# An antibody Fv against a DUF4180 protein from Shinella kummerowiae

The target, a DUF4180 domain-containing protein or one domain of it: MDWIDMGGTKVLLLPVKGPQITTEADGNDVIGEAFSVEAELIAIPVERLGSSFLRLETRLAGTIFQKFVNYHLRCAIIGDIAPLLEGSKALRDFVRETNKGRSIWFVDDLDGLRAKLAREKA

The starting antibody Fv: VH: EVQLQQSGPELVKPGASVKISCKASGYTSTYYFINWMKQSPEKSLEWIGEIEVDTGETTDNQKFKAKATLTVDKSSSTAYMQLKSLTSEDSAVYYCARTPGVYWGQGTSVTVSS VL: DIVLTQSPASLAVSLGQRATISCRASESVSGDDGHVYQWYQQKPGQPPKVLIYAVSFLASGVPARFSGSGSGTDFSLNIHPVEEDDIAMYFCQQISNKHTTFGGGTKLEIK

A model of the two together, with the target as the first chain:
Amino acid sequence: MDWIDMGGTKVLLLPVKGPQITTEADGNDVIGEAFSVEAELIAIPVERLGSSFLRLETRLAGTIFQKFVNYHLRCAIIGDIAPLLEGSKALRDFVRETNKGRSIWFVDDLDGLRAKLAREKA
Amino acid sequence: EVQLQQSGPELVKPGASVKISCKASGYTSTYYFINWMKQSPEKSLEWIGEIEVDTGETTDNQKFKAKATLTVDKSSSTAYMQLKSLTSEDSAVYYCARTPGVYWGQGTSVTVSS
Amino acid sequence: DIVLTQSPASLAVSLGQRATISCRASESVSGDDGHVYQWYQQKPGQPPKVLIYAVSFLASGVPARFSGSGSGTDFSLNIHPVEEDDIAMYFCQQISNKHTTFGGGTKLEIK
Repeated sequence: MDWIDMGGTKVLLLPVKGPQITTEADGNDVIGEAFSVEAELIAIPVERLGSSFLRLETRLAGTIFQKFVNYHLRCAIIGDIAPLLEGSKALRDFVRETNKGRSIWFVDDLDGLRAKLAREKA
Repeated sequence: EVQLQQSGPELVKPGASVKISCKASGYTSTYYFINWMKQSPEKSLEWIGEIEVDTGETTDNQKFKAKATLTVDKSSSTAYMQLKSLTSEDSAVYYCARTPGVYWGQGTSVTVSS
Repeated sequence: DIVLTQSPASLAVSLGQRATISCRASESVSGDDGHVYQWYQQKPGQPPKVLIYAVSFLASGVPARFSGSGSGTDFSLNIHPVEEDDIAMYFCQQISNKHTTFGGGTKLEIK
């Protein structure tokens, strides 16, 4: 299991290659990985998301993100989701509002994540 | 290694108040929450509420809203729970626990006797 | 509030056999609340010790003879083979965005 220290924040970085997150039970598996390394934040590459994850009508993202929040685990989705955003105003609104908080973030890359964490600590 | 050290046992009279401390050590991040639980001899565990150490924001179980007040001293990494207007029903062991993760303090016995 | 009903309240099992403890939540199937479930062991005079988090994942240092499973409203803790060290109270817990609650407990004894 791979984790990274980002300026005092212990981040579980999921590999780009691996099983896609397609069910609520897959969210439990990710929580288990986070607890095994005592991570504060889970970084999930967009390549690990199943095609239904960010389709808001499935409620999959909402359910899994709420599991993370209930365990007080933070999460960052890493990568380019512009094609998905172009197709859904609801998703654009969701991502914009979610990014205002501290719990769940959508960022383009790991440098973007590092920058958000650094601004939090400034 | 994360450790939670709670204050010692309390023997108090009805109507009094008590303040229980929970000091966290071995944890370098300031992003964590302290939960409080009540366990009486005749009952299971009950969640009282939680406090985010970084902000002092609380989420309270409505059942305990009038009974318990949660605070934190961030500089000392110490959370507090104040119980007021004590009755014999408040006699219990009280636990703090840290999240994320699952780390429990050793417990604080509170005995209310007339 | 979500009520967790544990069964049985007391369980006597022979050494080496299987113990199964059930936990049922009062609300049906998981939804947007992101319900998660945990299991604890508590010995007299000690704080609860987590055994299982996120339904089925063993906490660090917990022997592999413990396992958790379930979905929706029905969850279980399994102990196989039962050993003397397992004599304890066991509690389930649910966590949601509004509230966390515990089951009433199950006392495990050796027959």

The site centered on two helical stretches of the target, N28 to S36 and G62 to Y71, followed by H72. The light chain covered the helices and nearby R59, while the heavy chain met H72 and a charged flank of E38, E40, R74 and R102. Numbering runs sequentially along each chain. All structures and binding outcomes here were computed, and none was measured.

## The light chain along the helices

The first round combined light-chain G31S, F57S and N97E, and predicted binding improved. E97 kept its predecessor's backbone hydrogen bond to target N70, hydrogen-bonded to Q66 and rested against V69. S31 retained a backbone bond to target T63, while S57 gave up most of the phenylalanine's contact with target N28, D29 and G32. No single mutation could be credited, and all three were carried forward as the running best.

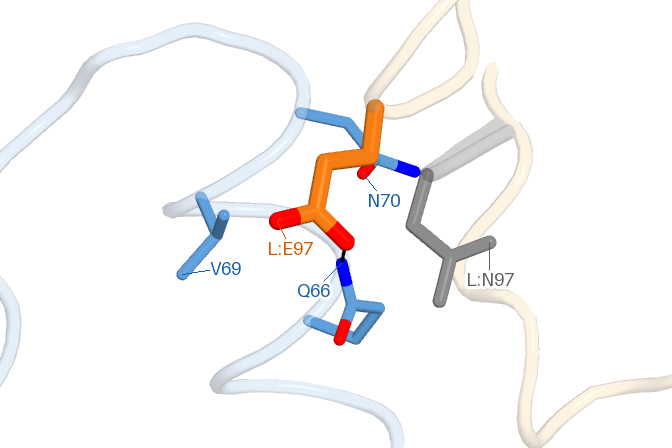
Light-chain N97E beside target Q66, V69 and N70, with the old side chain gray, the new one orange and target residues blue. Only one of the repeated predictions is pictured each time, with dashes for its possible hydrogen bonds; the description keeps to bonds found in a majority of the models.

## Around target H72 and Y71

For the variant with heavy-chain Y31I, F33Y and D54R and light-chain I95F, binding was expected to be weaker than the running best's. Heavy-chain Y31 had lain against target E40 and R74 and hydrogen-bonded to the backbone of H72, whereas isoleucine only grazed the surface. D54R replaced a salt bridge to target R102 with a like charge. These were the likelier costs, since the other two mutations preserved their contacts. The variant was dropped.

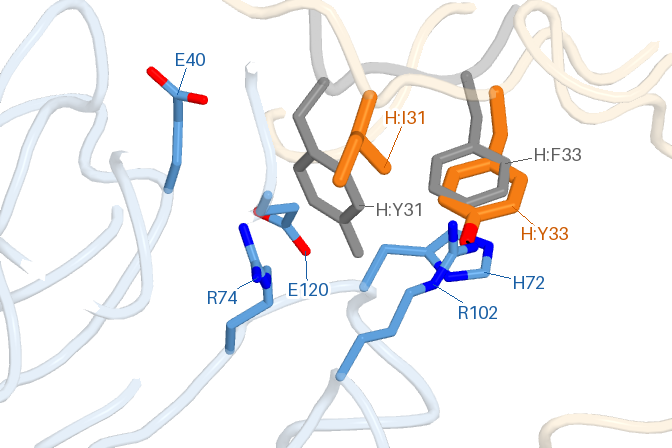
Heavy-chain Y31I and F33Y with target E40, H72, R74, R102 and E120.

Were heavy-chain E50Y and P100Q and light-chain A54Y adopted, the target would be held far more weakly, by prediction. Y50 still touched target H72 but lacked the glutamate's hydrogen bond. Q100 bonded to the backbone of target N70, and Y54 traded the alanine's backbone bond to target Y71 for bonds to the N28 and G32 backbones. Elsewhere, heavy-chain Y31 lost its bond to target H72 and Y103 its bond to E38. The larger side chains may have shifted the fit, and none was kept.

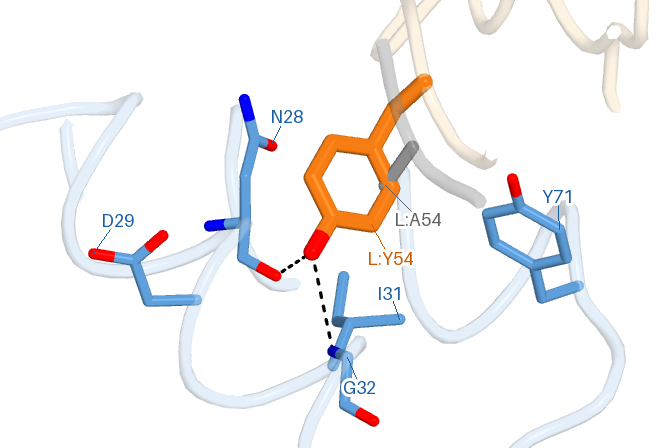
Light-chain A54Y with target N28, D29, I31, G32 and Y71.

Once heavy-chain Y27V, E50D and P100A and light-chain A54D were introduced, binding was expected to fall far below the running best's. Heavy-chain position 27 had no steady contact either way, but the shorter D50 scarcely reached target H72, and A100 left H72 for Y71. Light-chain D54 gained a salt bridge to target K67 while losing contact with I31. Heavy-chain Y31 again lost its bond to H72, so a loosened grip on that histidine was a plausible cause. The set was discarded.

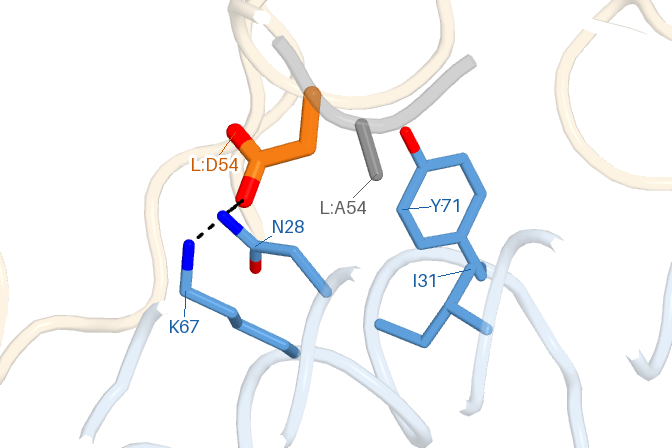
Light-chain A54D with target N28, I31, K67 and Y71.

The model suggested that heavy-chain Y31R with light-chain A54L, V55P and I95N left affinity lower than before. R31 lost the tyrosine's bond to target H72 and, although it bonded to the R102 backbone, brought positive charge close to R74 and R102. N95 surrendered most of the isoleucine's contact with target N70 and Y71. L54 added contact with Y71, and position 55 remained marginal. Repulsion and lost packing may both have contributed, and the running best stood.

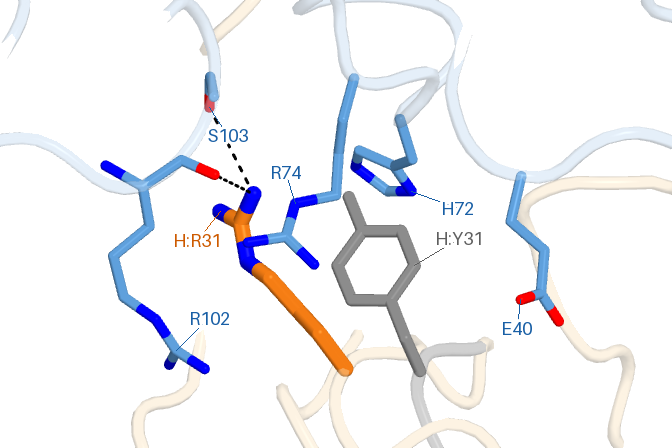
Heavy-chain Y31R with target E40, H72, R74, R102 and S103.

## Target F35 and the polar margins

With heavy-chain T99R and G101D and light-chain S31N and Y53E, predicted binding suffered greatly. The variant could not be placed on the target reliably, so its contacts were unknown. Light-chain Y53 had rested against target F35, with heavy-chain G101 close by. Two acids beside that nonpolar ring might have been unfavorable, but this was conjecture. None of the mutations was retained.

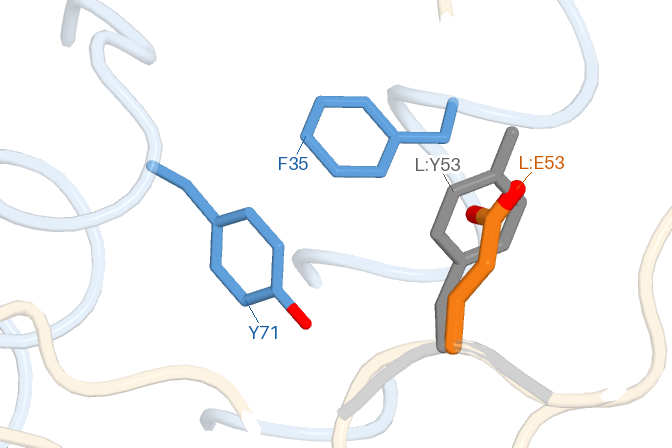
Light-chain Y53E with target F35 and Y71, the variant laid onto the earlier design's pose.

For heavy-chain S29N and E52Y together with light-chain S57V, the expectation was weaker binding than the running best's. Locally, little was lost: N29 kept a hydrogen bond to target E40 and added one to the G8 backbone, Y52 replaced a salt bridge to R102 with a hydrogen bond and packing, and V57 touched N28. However, heavy-chain Y31 lost its hold on target E40, H72 and R74, which may have outweighed the additions. The variant was set aside.

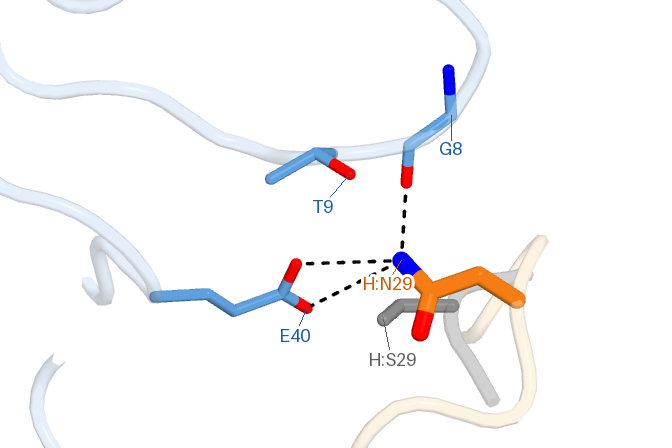
Heavy-chain S29N with target G8, T9 and E40.

Were light-chain E97S adopted alone, the target would be held about equally tightly, according to the prediction. Serine only brushed target Q66 and N70, giving up the glutamate's hydrogen bonds and its contact with V69. Those interactions apparently contributed little, perhaps because water competes well for exposed polar groups. This also cautioned against crediting N97E for the first round's gain. E97 stayed.

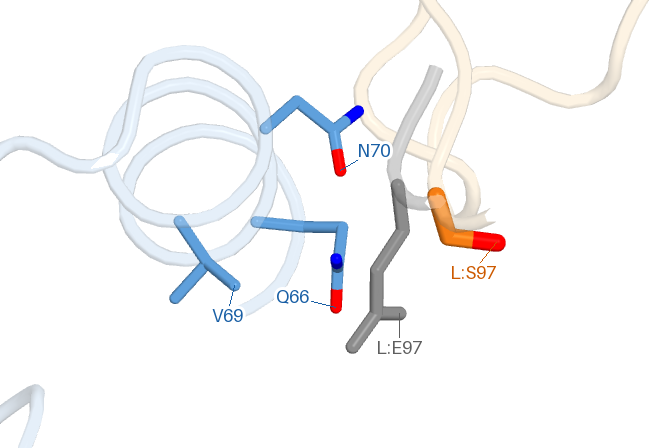
Light-chain E97S with target Q66, V69 and N70.

Once heavy-chain Y31M was considered, binding was expected to decrease relative to the running best. Methionine lay against target R74 and R102 but lost the contact with E40 and the hydrogen bond to the H72 backbone. This isolated change suggested that the position needed what tyrosine offers, a broad ring tipped with a hydroxyl, in agreement with the isoleucine and arginine variants. Y31 was retained.

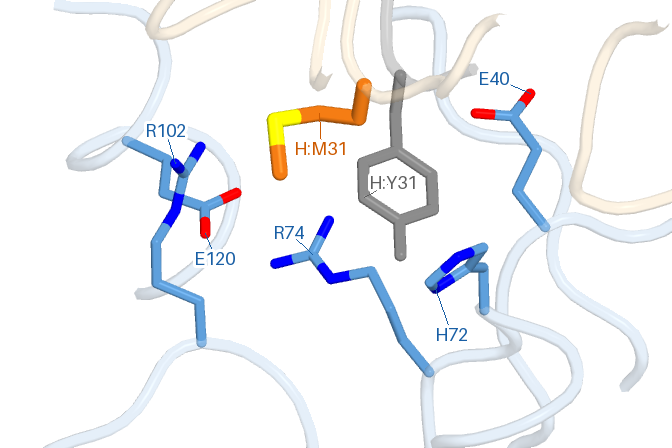
Heavy-chain Y31M with target E40, H72, R74, R102 and E120.

## The basic residues and the loops facing the helices

The model suggested that heavy-chain E52K with light-chain D32R, A54L and E97N left affinity far lower than before. K52 and R32 turned salt bridges with target R102 and R59, respectively, into encounters between like charges. L54 again added contact with target Y71, while N97 made only glancing contact. Heavy-chain Y31 and E50 also loosened their hold on target H72. Repulsion was a reasonable explanation, though neither charge reversal was tested alone, and the set was dropped.

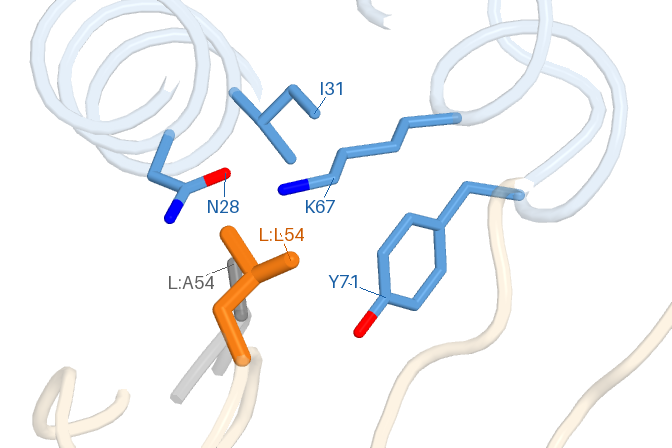
Light-chain A54L with target N28, I31, K67 and Y71.

With light-chain V36P, predicted binding suffered heavily. Valine had contacted target K67 and Y71, but proline reached only Y71. In the same loop, CDR-L1, the backbone bonds from S31 to target T63 and from H35 to target K67 disappeared. Proline restricts the backbone and lacks an amide hydrogen, so it probably distorted a loop that bound largely through its main chain. Valine stayed in place.

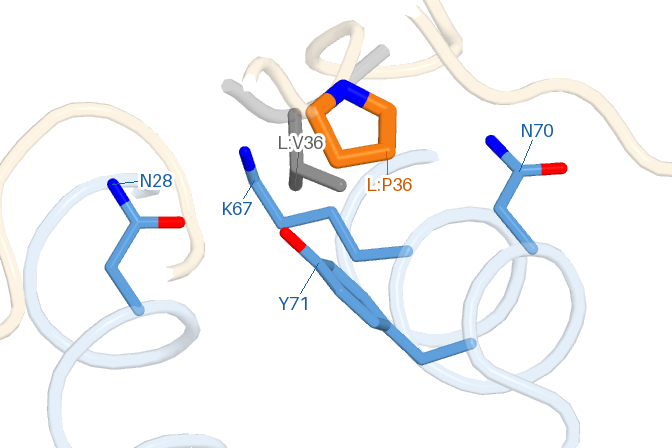
Light-chain V36P with target N28, K67, N70 and Y71.

For the heavy-chain G101F variant, binding was expected to be stronger than the running best's. Glycine had grazed target F35, and the new ring made no steady target contact at all. Its neighbors in CDR-H3 shifted, however: T99 settled against target Y71 and H72, and P100 moved from H72 to F35. The benefit therefore seemed indirect, perhaps arising from a better-shaped or less flexible loop. G101F joined the running best.

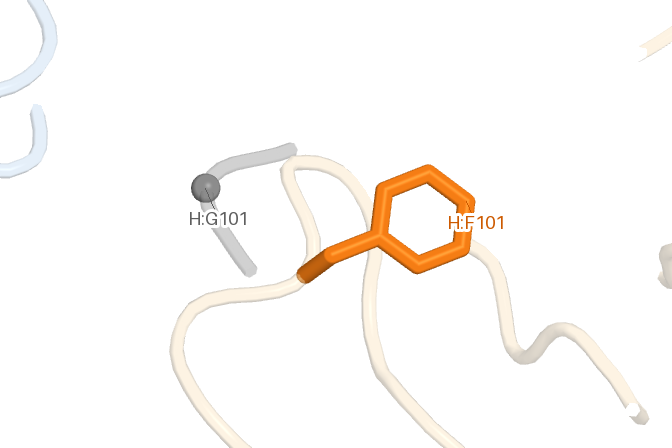
Heavy-chain G101F, with the old binder laid onto the new pose and no target residue close enough to be drawn.

Were light-chain D33H adopted, the predicted hold on the target would be about as tight as before. Both residues hydrogen-bonded to target N70 through their backbone, an interaction that need not depend on the side chain. D33 was kept.

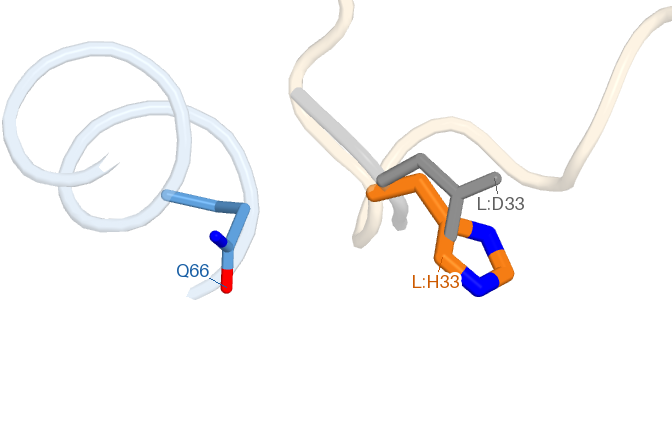
Light-chain D33H with target Q66.

Once light-chain D32N, V36E, Y53H and T100I were combined, binding was expected to increase relative to the running best. E36 preserved the valine's contacts with target K67 and Y71 and added a salt bridge to K67. H53 still lay against target F35, I100 made no steady contact, and N32 gave up the salt bridge to R59. Light-chain A54 gained a backbone bond to target N28, while H35 lost its bond to K67, a loss that was evidently tolerable here. The new salt bridge was an attractive explanation but was not isolated. All four mutations were carried forward.

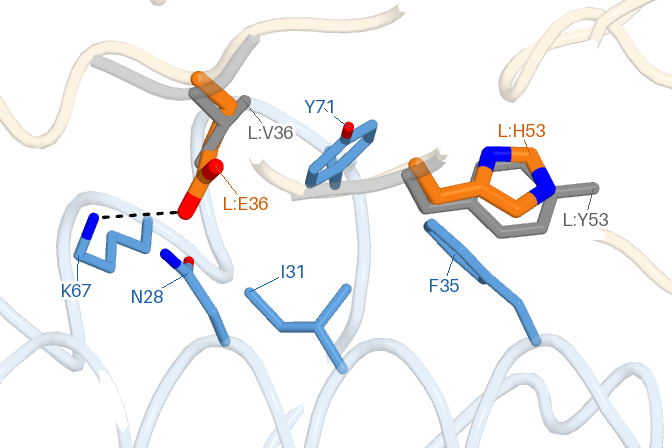
Light-chain V36E and Y53H with target N28, I31, F35, K67 and Y71.

## Beside target R102 and R59

The model suggested that heavy-chain E52P left affinity about where it was. Proline lost the salt bridge to target R102 and made no steady contact in its place. That bridge thus appeared dispensable, so if E52K had done harm earlier, the added positive charge was the likelier reason. E52 remained.

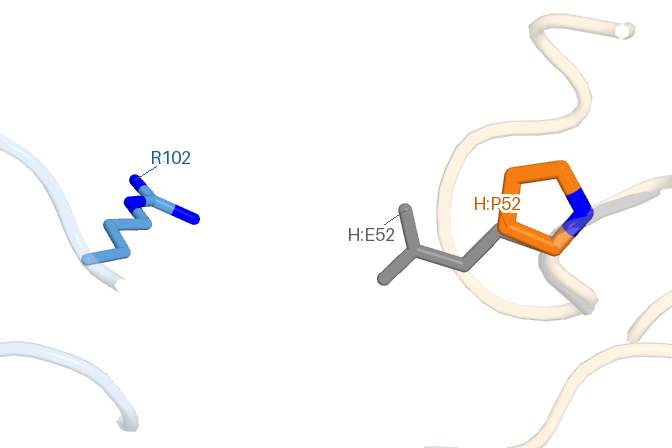
Heavy-chain E52P with target R102.

With light-chain N32Y, predicted binding was essentially unaffected. Asparagine had only skimmed target R59, T63 and Q66, whereas tyrosine lay against R59. The added contact brought no evident benefit, suggesting a tolerant edge of the interface, and N32 was kept.

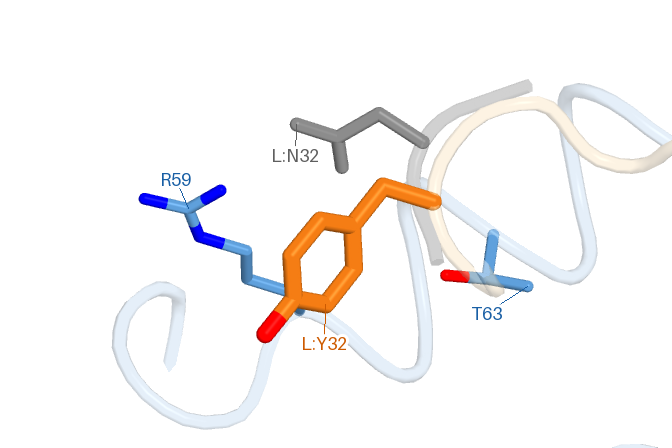
Light-chain N32Y with target R59 and T63.

## The resulting interface

The best design overall carried heavy-chain G101F and light-chain G31S, D32N, V36E, Y53H, F57S, N97E and T100I. It was predicted to bind far better than the starting Fv, with a confidently modelled interface.

Its sequence: VH: EVQLQQSGPELVKPGASVKISCKASGYTSTYYFINWMKQSPEKSLEWIGEIEVDTGETTDNQKFKAKATLTVDKSSSTAYMQLKSLTSEDSAVYYCARTPFVYWGQGTSVTVSS VL: DIVLTQSPASLAVSLGQRATISCRASESVSSNDGHEYQWYQQKPGQPPKVLIHAVSSLASGVPARFSGSGSGTDFSLNIHPVEEDDIAMYFCQQISEKHITFGGGTKLEIK

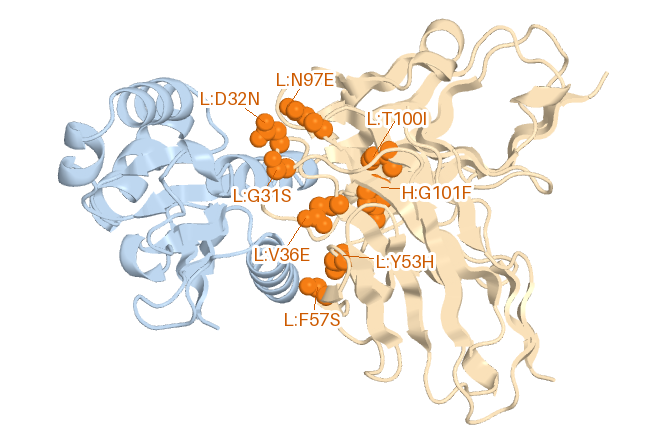
The whole final complex, with the target pale blue, the binder pale orange and side chains that differ from the start as orange spheres.

The predictions favored a binder built around target N70, Y71 and H72, with F35 and K67 alongside. On the heavy chain, that meant tyrosine at 31 to span target E40 and R74 and bond to the H72 backbone, with F33 and a full-length glutamate at 50 against H72 itself. Phenylalanine at 101 was favored, apparently for seating T99 and P100 against the target's rings. On the light chain, the preferred design had an acid at 36 facing target K67, a ring at 53 against F35, a small alanine at 54, and Q38 and nonpolar I95 against Y71. Its CDR-L1 backbone bonded to target T63 and N70.

Light-chain positions 32, 33 and 97 and heavy-chain position 52 tolerated some substitution without predicted gain. The clearest changes to avoid were proline at light-chain 36 and loss of the tyrosine at heavy-chain 31. With less certainty, because these mutations came only in groups, the predictions also disfavored positive charge near target R59, R74 or R102, acids beside F35, replacement of heavy-chain E50, and larger residues at light-chain 54.